# A nanobody against a YscE family needle protein from Tibeticola

Target, a type III secretion system needle protein of the YscE family: MHPTIDLPAQATQPGPTSVTTASDIPKLIAALEGCLHPRAQRLRACLEREPQGAELERVRIEVLGLLTLSFGRREALRRLE

Starting nanobody, numbered sequentially along the chain: QVQLQESGGGLVQAGGSLRLSCAASGSISNFLSMDWDRQAPGKQRELVATIRRDGRTAYADSVKGRFTISRDNAKNTVYLQMNSLKPEDTAVYYCNALGFNDDGRLPRYWGQGTQVTVSS

The two are predicted to dock like this:
């Protein structure tokens, strides 16, 4: 059985008040442009909930993996630079 | 199909330490990341720690400085070293991993969980 996972709502403002957090999320969403994999829509929705800290890192890794499947590793990394 | 099995949970006094292990049935070098999540009674499951294929780690704020995730590729095992344990760390801890399949999937594999109880 596969456990159901939701990103916790209470993570919307974890500790950091740095302005750099906002720039990461739009870049990740933009990196998914043109990705036709069905999970891309789910990952966009996750990013729109503004995950923070380690949860943002988990989503970033999933985006990298999905872009690698869709476009190859070199293009995936280029999109996330 | 990869299977993950956690071990090392149990009862420990506050201030104590515990090490969780997560053994995989196949090579863990193929995973993009391995994570520990936890779920306390009546609460939503939360990500505790993640380790990427390249070795980079990230932690929830509530455990930073107390918990360390690591892995041993030769043993196909991921660890969570938990120090300075507090009663609020009481939860079921789940190992999970993001795979990378030949058929173009990104499956997330989940273990069954191991109970950690921290007494005051």
């Amino acid at each position: 059985m596969h456990p159901t996972i939701d990103l916790p709502a209470q993570a919307t403002q974890p500790g950091p008040t740095s302005v750099t957090t906002a720039s990461d999320i739009p870049k990740l969403i933009a990196a998914l442009e043109g990705c036709l994999h069905p999970r891309a829509q789910r990952l966009r929705a996750c990013l729109e909930r503004e995950p923070q800290g380690a949860e943002l890192e988990r989503v970033r890794i999933e985006v990298l993996g999905l872009l690698t499947l869709s476009f190859g590793r070199r293009e995936a990394l280029r999109r996330l630079e | 199909q990869v299977q993950l099995q956690e071990s090392g949970g149990g009862l420990v006094q506050a201030g104590g330490s515990l090490r969780l292990s997560c053994a995989a049935s196949g090579s863990i070098s193929n995973f993009l990341s391995m994570d520990w999540d936890r779920q306390a009674p009546g609460k939503q499951r939360e990500l505790v720690a993640t380790i990427r294929r390249d070795g980079r780690t990230a932690y929830a704020d509530s455990v930073k400085g107390r918990f360390t995730i690591s892995r041993d590729n030769a043993k196909n095992t991921v660890y969570l070293q938990m120090n300075s344990l507090k009663p609020e760390d009481t939860a079921v801890y789940y190992c999970n991993a993001l795979g990378f399949n030949d058929d173009g999937r990104l499956p997330r594999y989940w273990g069954q969980g191991t109970q950690v109880t921290v007494s005051s």

All structures and binding outcomes here were predicted by computation, and none was measured.

## Loop contacts near target Pro16 and His37

Trial 1 combined p.Arg56Lys + p.Gly104Asn. In the binder, Arg56 of CDR2 had no lasting contact, while the backbone of Gly104 in CDR3 hydrogen-bonded to target His37. The variant ranked better than the starting design and became the parent sequence. The pose shifted, leaving Lys56 brushing target Pro16 and Ser18, and Asn104 brushing His37 and Leu69. Such light contacts did not explain the gain.

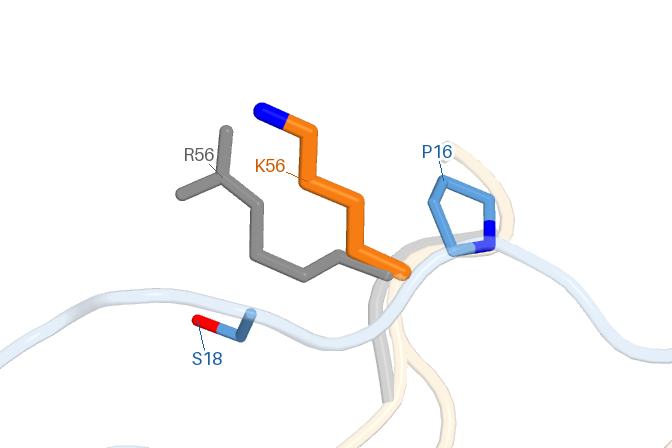
p.Arg56Lys near target Pro16 and Ser18, with the old side chain gray, the new one orange and target residues blue. Dashes in these pictures mark polar contacts in a single prediction; the text follows the consensus of the predictions, so the two can differ.

## Target Arg58 and the CDR2 backbone

Trial 2 made p.Asp35Glu + p.Thr57Ile + p.Asn104Val. Binder Asp35 in CDR1 formed a salt bridge with target Arg58, and Asn104 lay at the fringe. Thr57 in CDR2 paired backbone to backbone with target Pro16 and Ser18, with a further hydrogen bond to the Pro16 backbone. The variant scored far below the parent sequence and could not be placed reliably. Isoleucine may have crowded the paired backbones, though any of the edits could have been responsible.

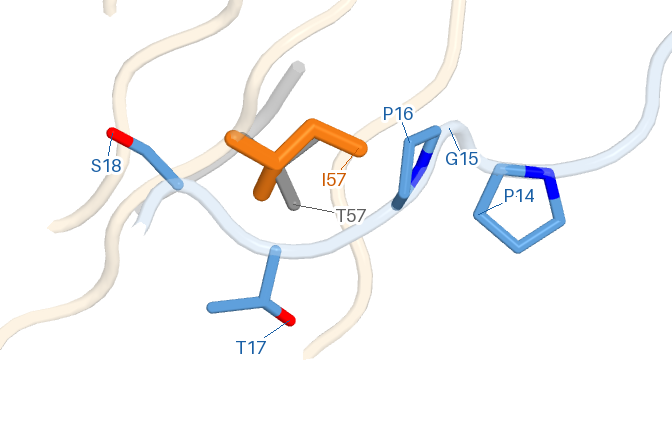
p.Thr57Ile beside the target stretch from Pro14 to Ser18.

In trial 3, the edits were p.Arg52Leu + p.Tyr59Thr + p.Asn96His. Binder Arg52 in CDR2 formed a salt bridge with target Glu57 and rested against Ile61, close to the like-charged Arg60. Tyr59 shared a backbone hydrogen bond with target Ala54, and Asn96 grazed Arg58. This was a much poorer predicted binder, with no dependable pose. Leucine cannot form the bridge to Glu57, which was one plausible cost.

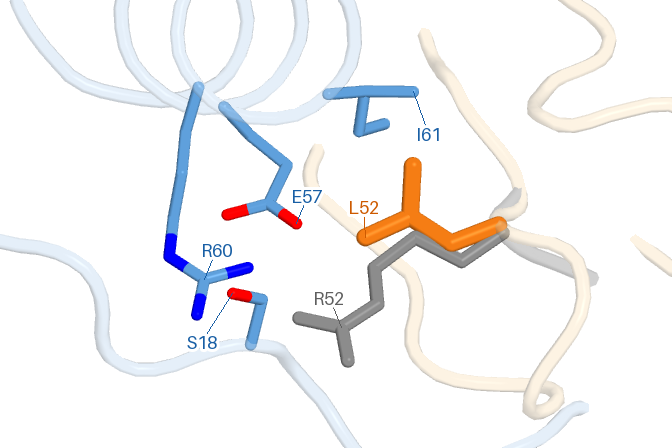
p.Arg52Leu with target Ser18, Glu57, Arg60 and Ile61.

Trial 4 tested p.Ala58Val + p.Tyr59Gly + p.Leu106Phe. Binder Ala58 sat against target Ala54 and Glu57, next to the backbone bond from Tyr59. In CDR3, Leu106 nestled against target Gly65, Leu66 and Leu69, and its backbone bonded to Arg39. The modelled interaction became far weaker, and no clear pose emerged. The larger side chains may have overfilled their sites, or glycine may have loosened CDR2.

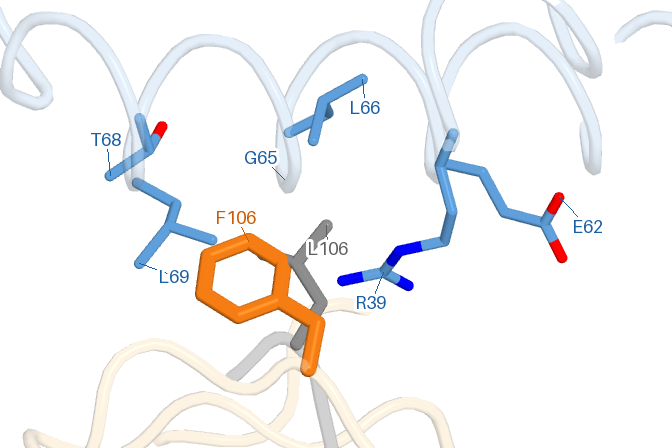
p.Leu106Phe among target Arg39, Gly65, Leu66 and Leu69.

Trial 5 paired p.Asp35Gln + p.Asn104Val, changing the binder's acidic partner for target Arg58 and its light contact with His37 and Leu69. The variant ranked far worse, without a settled position on the target. Glutamine can hydrogen-bond but has no charge, so losing the salt bridge was a likely cost. However, Val104 had also been present in trial 2 and could not be cleared.

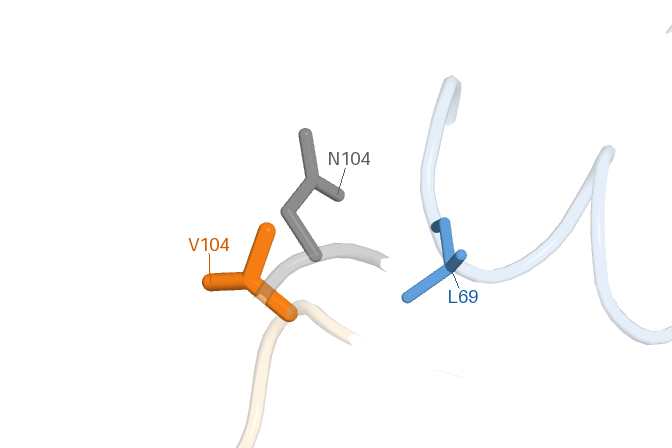
p.Asn104Val near target Leu69.

Trial 6 brought together p.Asp35Glu + p.Arg108Asn. Binder Asp35 bridged to target Arg58, while Arg108 in CDR3 bridged to Glu62 and lay against Arg58 despite their shared charge. The result fell far below the parent sequence, and its placement was uncertain. Glutamate kept the negative charge, whereas the short, neutral asparagine could not preserve the Glu62 bridge, making it a reasonable suspect.

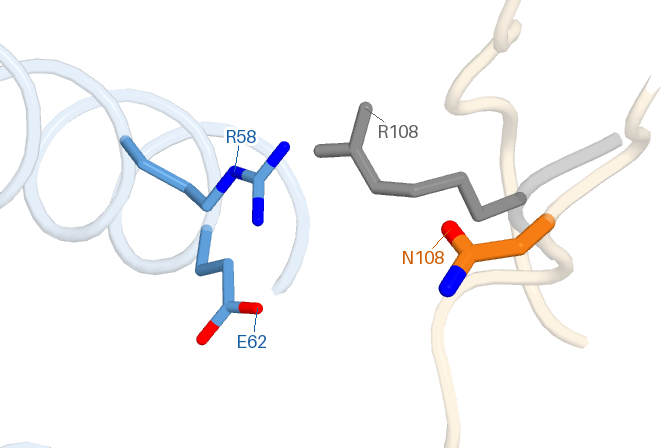
p.Arg108Asn with target Arg58 and Glu62.

## The helical face from target Ala54 to Leu69

Trial 7 introduced p.Thr50Tyr + p.Leu98Ala. Binder Thr50 in CDR2 leaned on target Glu57, and Leu98 in CDR3 covered Ile61 and Glu62. Predicted binding was much weaker, with no trustworthy arrangement of the chains. A tyrosine ring may have been too large for the space, and alanine probably gave up hydrophobic contact with Ile61.

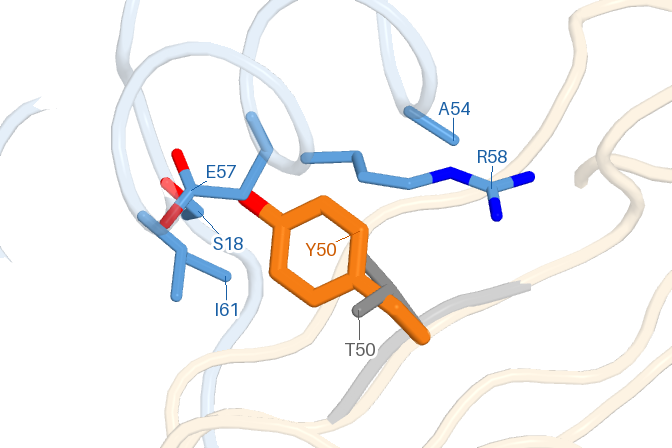
p.Thr50Tyr near target Ala54, Glu57, Arg58 and Ile61.

For trial 8, the edits were p.Ala58Gly + p.Arg105Lys + p.Leu106Ala. Binder Ala58 met target Ala54 and Glu57, Arg105 skimmed Leu69, and Leu106 lay against Gly65, Leu66 and Leu69. The variant ranked far worse and had no reliable pose. Trimming positions 58 and 106 probably removed useful nonpolar surface. Together with trial 4, this suggested that side-chain size mattered, although neither position was changed alone.

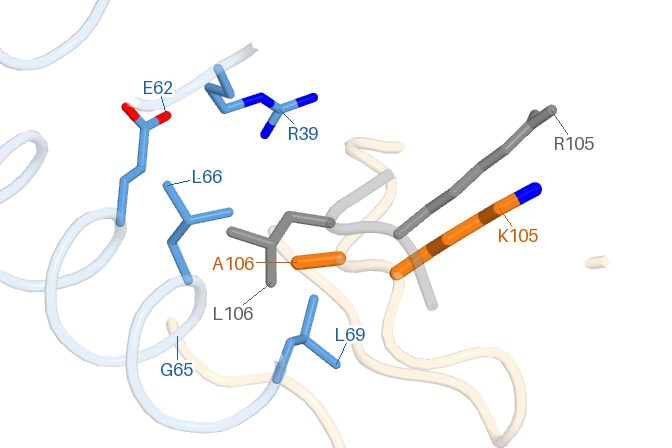
p.Arg105Lys + p.Leu106Ala with target Arg39, Gly65, Leu66 and Leu69.

Trial 9 applied p.Arg105Tyr + p.Arg108Lys. Binder Arg105 had only a glancing contact with target Leu69, while Arg108 held the bridge to Glu62. This variant scored far below the parent sequence and could not be positioned with confidence. Lysine kept the charge, so the site may need the reach and broad hydrogen-bonding group of arginine. The ring at position 105 could equally have disturbed the loop.

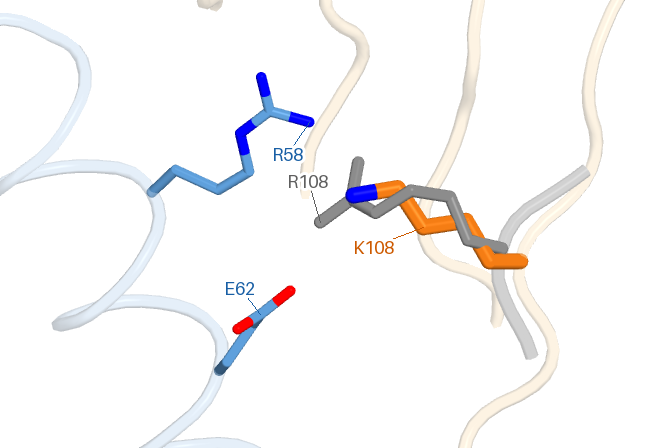
p.Arg108Lys with target Arg58 and Glu62.

Trial 10 combined p.Leu32Tyr + p.Ser33Arg + p.Asn104Asp. In the binder's CDR1, Leu32 brushed target Ile61 and Gly65, and Ser33 sat against Ile61. Asn104 remained lightly in touch with His37 and Leu69. The modelled interaction weakened greatly, leaving the pose unresolved. Adjacent bulky residues may have kept CDR1 from approaching the helix, though the new charge at position 104 could also have contributed.

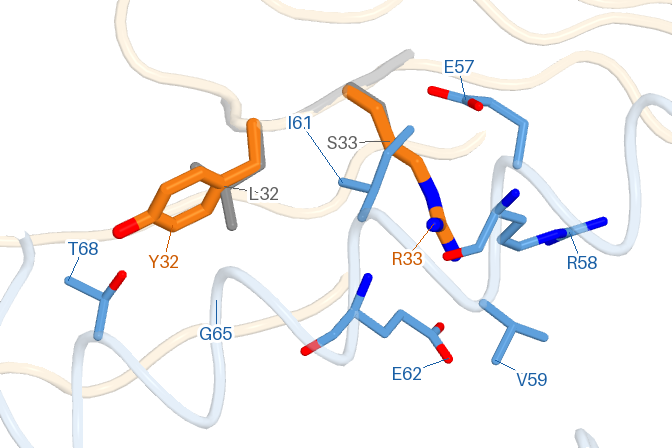
p.Leu32Tyr + p.Ser33Arg facing target Arg58, Ile61, Glu62 and Gly65.

Trial 11 made p.Asn30Asp + p.Phe100Ile + p.Arg105Thr. Binder Asn30 had no persistent contact, Phe100 in CDR3 rested on target Thr68 and Leu69, and Arg105 grazed Leu69. The variant was a better predicted binder and became the parent sequence. Ile100 kept the phenylalanine's contacts and also reached target Gly65, while Asp30 stayed clear and Thr105 still grazed Leu69. A compact, branched side chain may suit the shallow surface beside the glycine, but the gain belonged to the edits as a set.

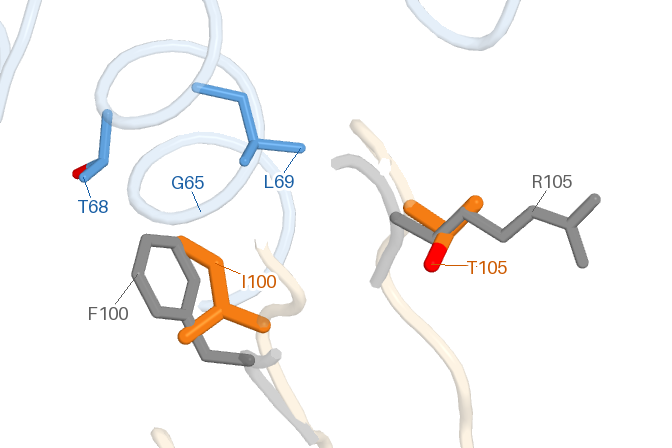
p.Phe100Ile + p.Arg105Thr with target Gly65, Thr68 and Leu69.

## The salt bridges and the target's Pro16 loop

Trial 12 tested p.Asp35Ser + p.Arg108Asn, replacing the binder residues that bridged to target Arg58 and Glu62. It ranked far worse than the new parent sequence and gave no convincing pose. Both replacements were short and neutral, so the loss of charge pairing was the likely cause.

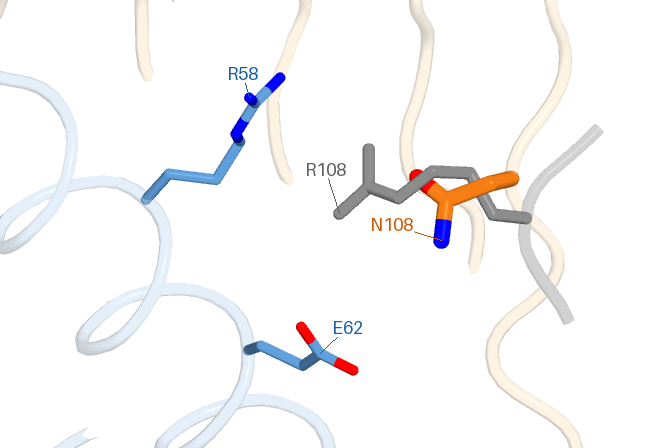
p.Arg108Asn beside target Arg58 and Glu62.

Trial 13 paired p.Asp35Glu + p.Thr57Ala. Binder Asp35 bridged to target Arg58, and Thr57 hydrogen-bonded to the backbone of Pro16 and Ser18. The modelled interaction got stronger, and both edits passed into the parent sequence. Glu35 kept the bridge and also lay against Arg58. Ala57 retained the backbone pairing but gave up the additional bond to Pro16. Elsewhere, binder Thr50 gained contact with target Ala54, the Tyr59 backbone bonded to Ala54, and Asn96 lost a hydrogen bond to Arg58.

The smaller residue may have let CDR2 settle closer. Since Glu35 had also appeared in trials 2 and 6, its value seemed to depend on the edits accompanying it.

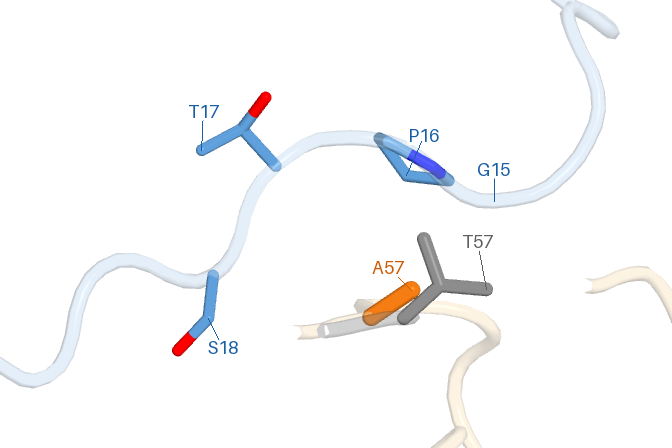
p.Thr57Ala beside target Gly15, Pro16, Thr17 and Ser18.

Trial 14 made p.Ala57Thr + p.Ile100Phe, restoring the starting residues at both positions. Binder Ala57 paired with the backbone of target Pro16 and Ser18, and Ile100 covered Gly65, Thr68 and Leu69. The variant scored far below the parent sequence. Thr57 and Phe100 kept those same contacts, and the only loss was between binder Thr50 and target Ala54. That did little to explain so large a drop, but the result supported keeping Ala57 and Ile100 together.

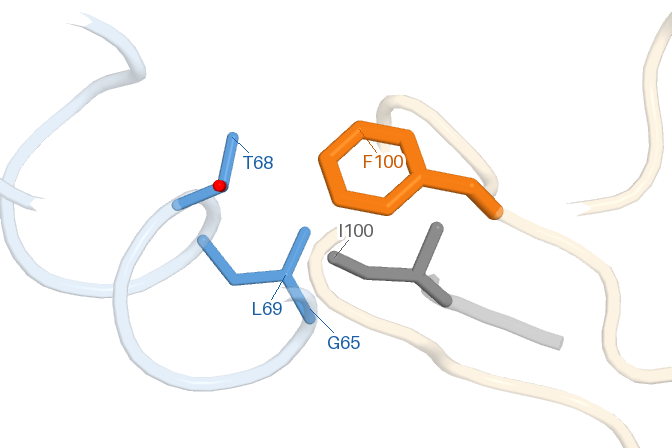
p.Ile100Phe with target Gly65, Thr68 and Leu69.

## Around target Glu57 and Leu69

In trial 15, the edits were p.Arg52Glu + p.Ala57Ser + p.Thr105Leu. Binder Arg52 bridged to target Glu57, hydrogen-bonded to Thr20 and lay along Arg60 and Ile61. Ala57 paired with Pro16 and Ser18, and Thr105 skimmed Leu69. The variant was a poorer predicted binder. Glu52 formed a bridge to Arg60 but sat near the like-charged Glu57 and lost the Thr20 bond. Ser57 paired only with Ser18, and Leu105 still just skimmed Leu69. Binder Thr50 and Tyr59 also lost their contacts with the helix, suggesting that the new bridge could not make up for a less well seated CDR2.

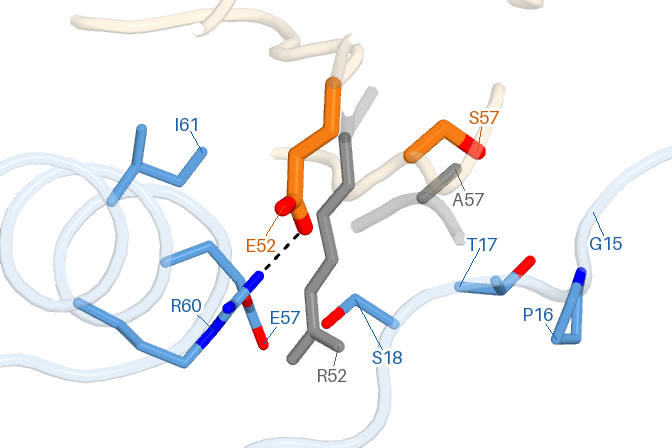
p.Arg52Glu + p.Ala57Ser with target Pro16, Ser18, Glu57, Arg60 and Ile61.

Trial 16 combined p.Gly55Arg + p.Ile100Gly. Binder Gly55 in CDR2 lightly touched target Pro16, while Ile100 covered Gly65, Thr68 and Leu69. The variant ranked worse than the parent sequence. Neither new residue held a contact, although binder Arg52 gained a hydrogen bond to the target's Ser18 backbone and the Thr105 backbone gained one to Arg39. These bonds apparently did not compensate, and the uncovered patch around Leu69 was the likeliest cost.

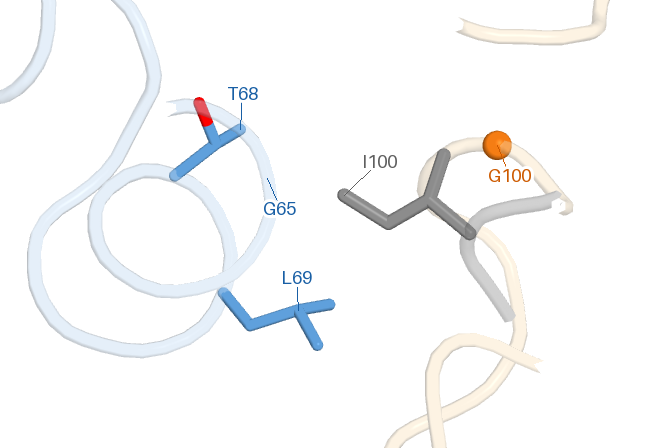
p.Ile100Gly with target Gly65, Thr68 and Leu69.

## What this target wants from a binder

The best design came from trial 13 and carried p.Asn30Asp + p.Asp35Glu + p.Arg56Lys + p.Thr57Ala + p.Phe100Ile + p.Gly104Asn + p.Arg105Thr. It ranked far better than the start, with moderate confidence in its predicted interface.

Final nanobody: QVQLQESGGGLVQAGGSLRLSCAASGSISDFLSMEWDRQAPGKQRELVATIRRDGKAAYADSVKGRFTISRDNAKNTVYLQMNSLKPEDTAVYYCNALGINDDNTLPRYWGQGTQVTVSS

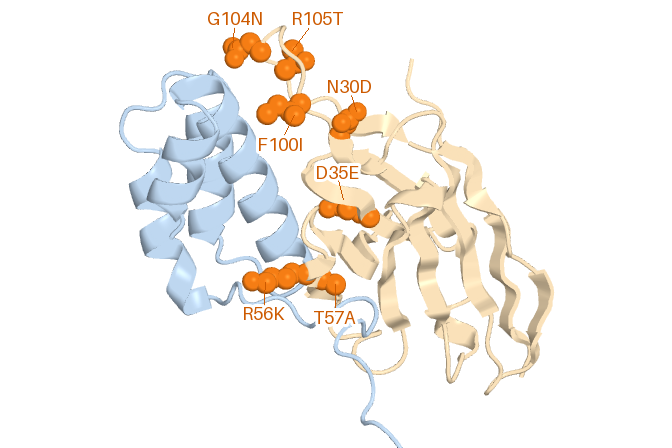
The whole final complex, with the target pale blue, the binder pale orange and side chains that differ from the start as orange spheres.

The predictions favored complementary charges along the target helix. Binder Glu35 and framework Asp37 paired with target Arg58, binder Arg52 with Glu57, and binder Arg108 with Glu62. Every variant that neutralized position 35 or replaced either arginine ranked worse, even with lysine at 108.

They also favored medium-sized aliphatic side chains in CDR3: Leu98 over target Ile61, Ile100 over Gly65, Thr68 and Leu69, and Leu106 over Gly65, Leu66 and Leu69. Framework Leu47, which was never varied, lay against target Ala54, Glu55 and Arg58.

Where the chains came close, small residues were preferred. These were binder Ser33 against target Ile61, Thr50 and Ala58 against Ala54 and Glu57, and Ala57 where the backbone paired with Pro16 and Ser18.

The predictions argued against bulk at those tight sites, against aromatic or very small residues at binder positions 100 and 106, and against reversing the charge at 52. Because every trial changed several residues, these preferences remain inferences from combinations.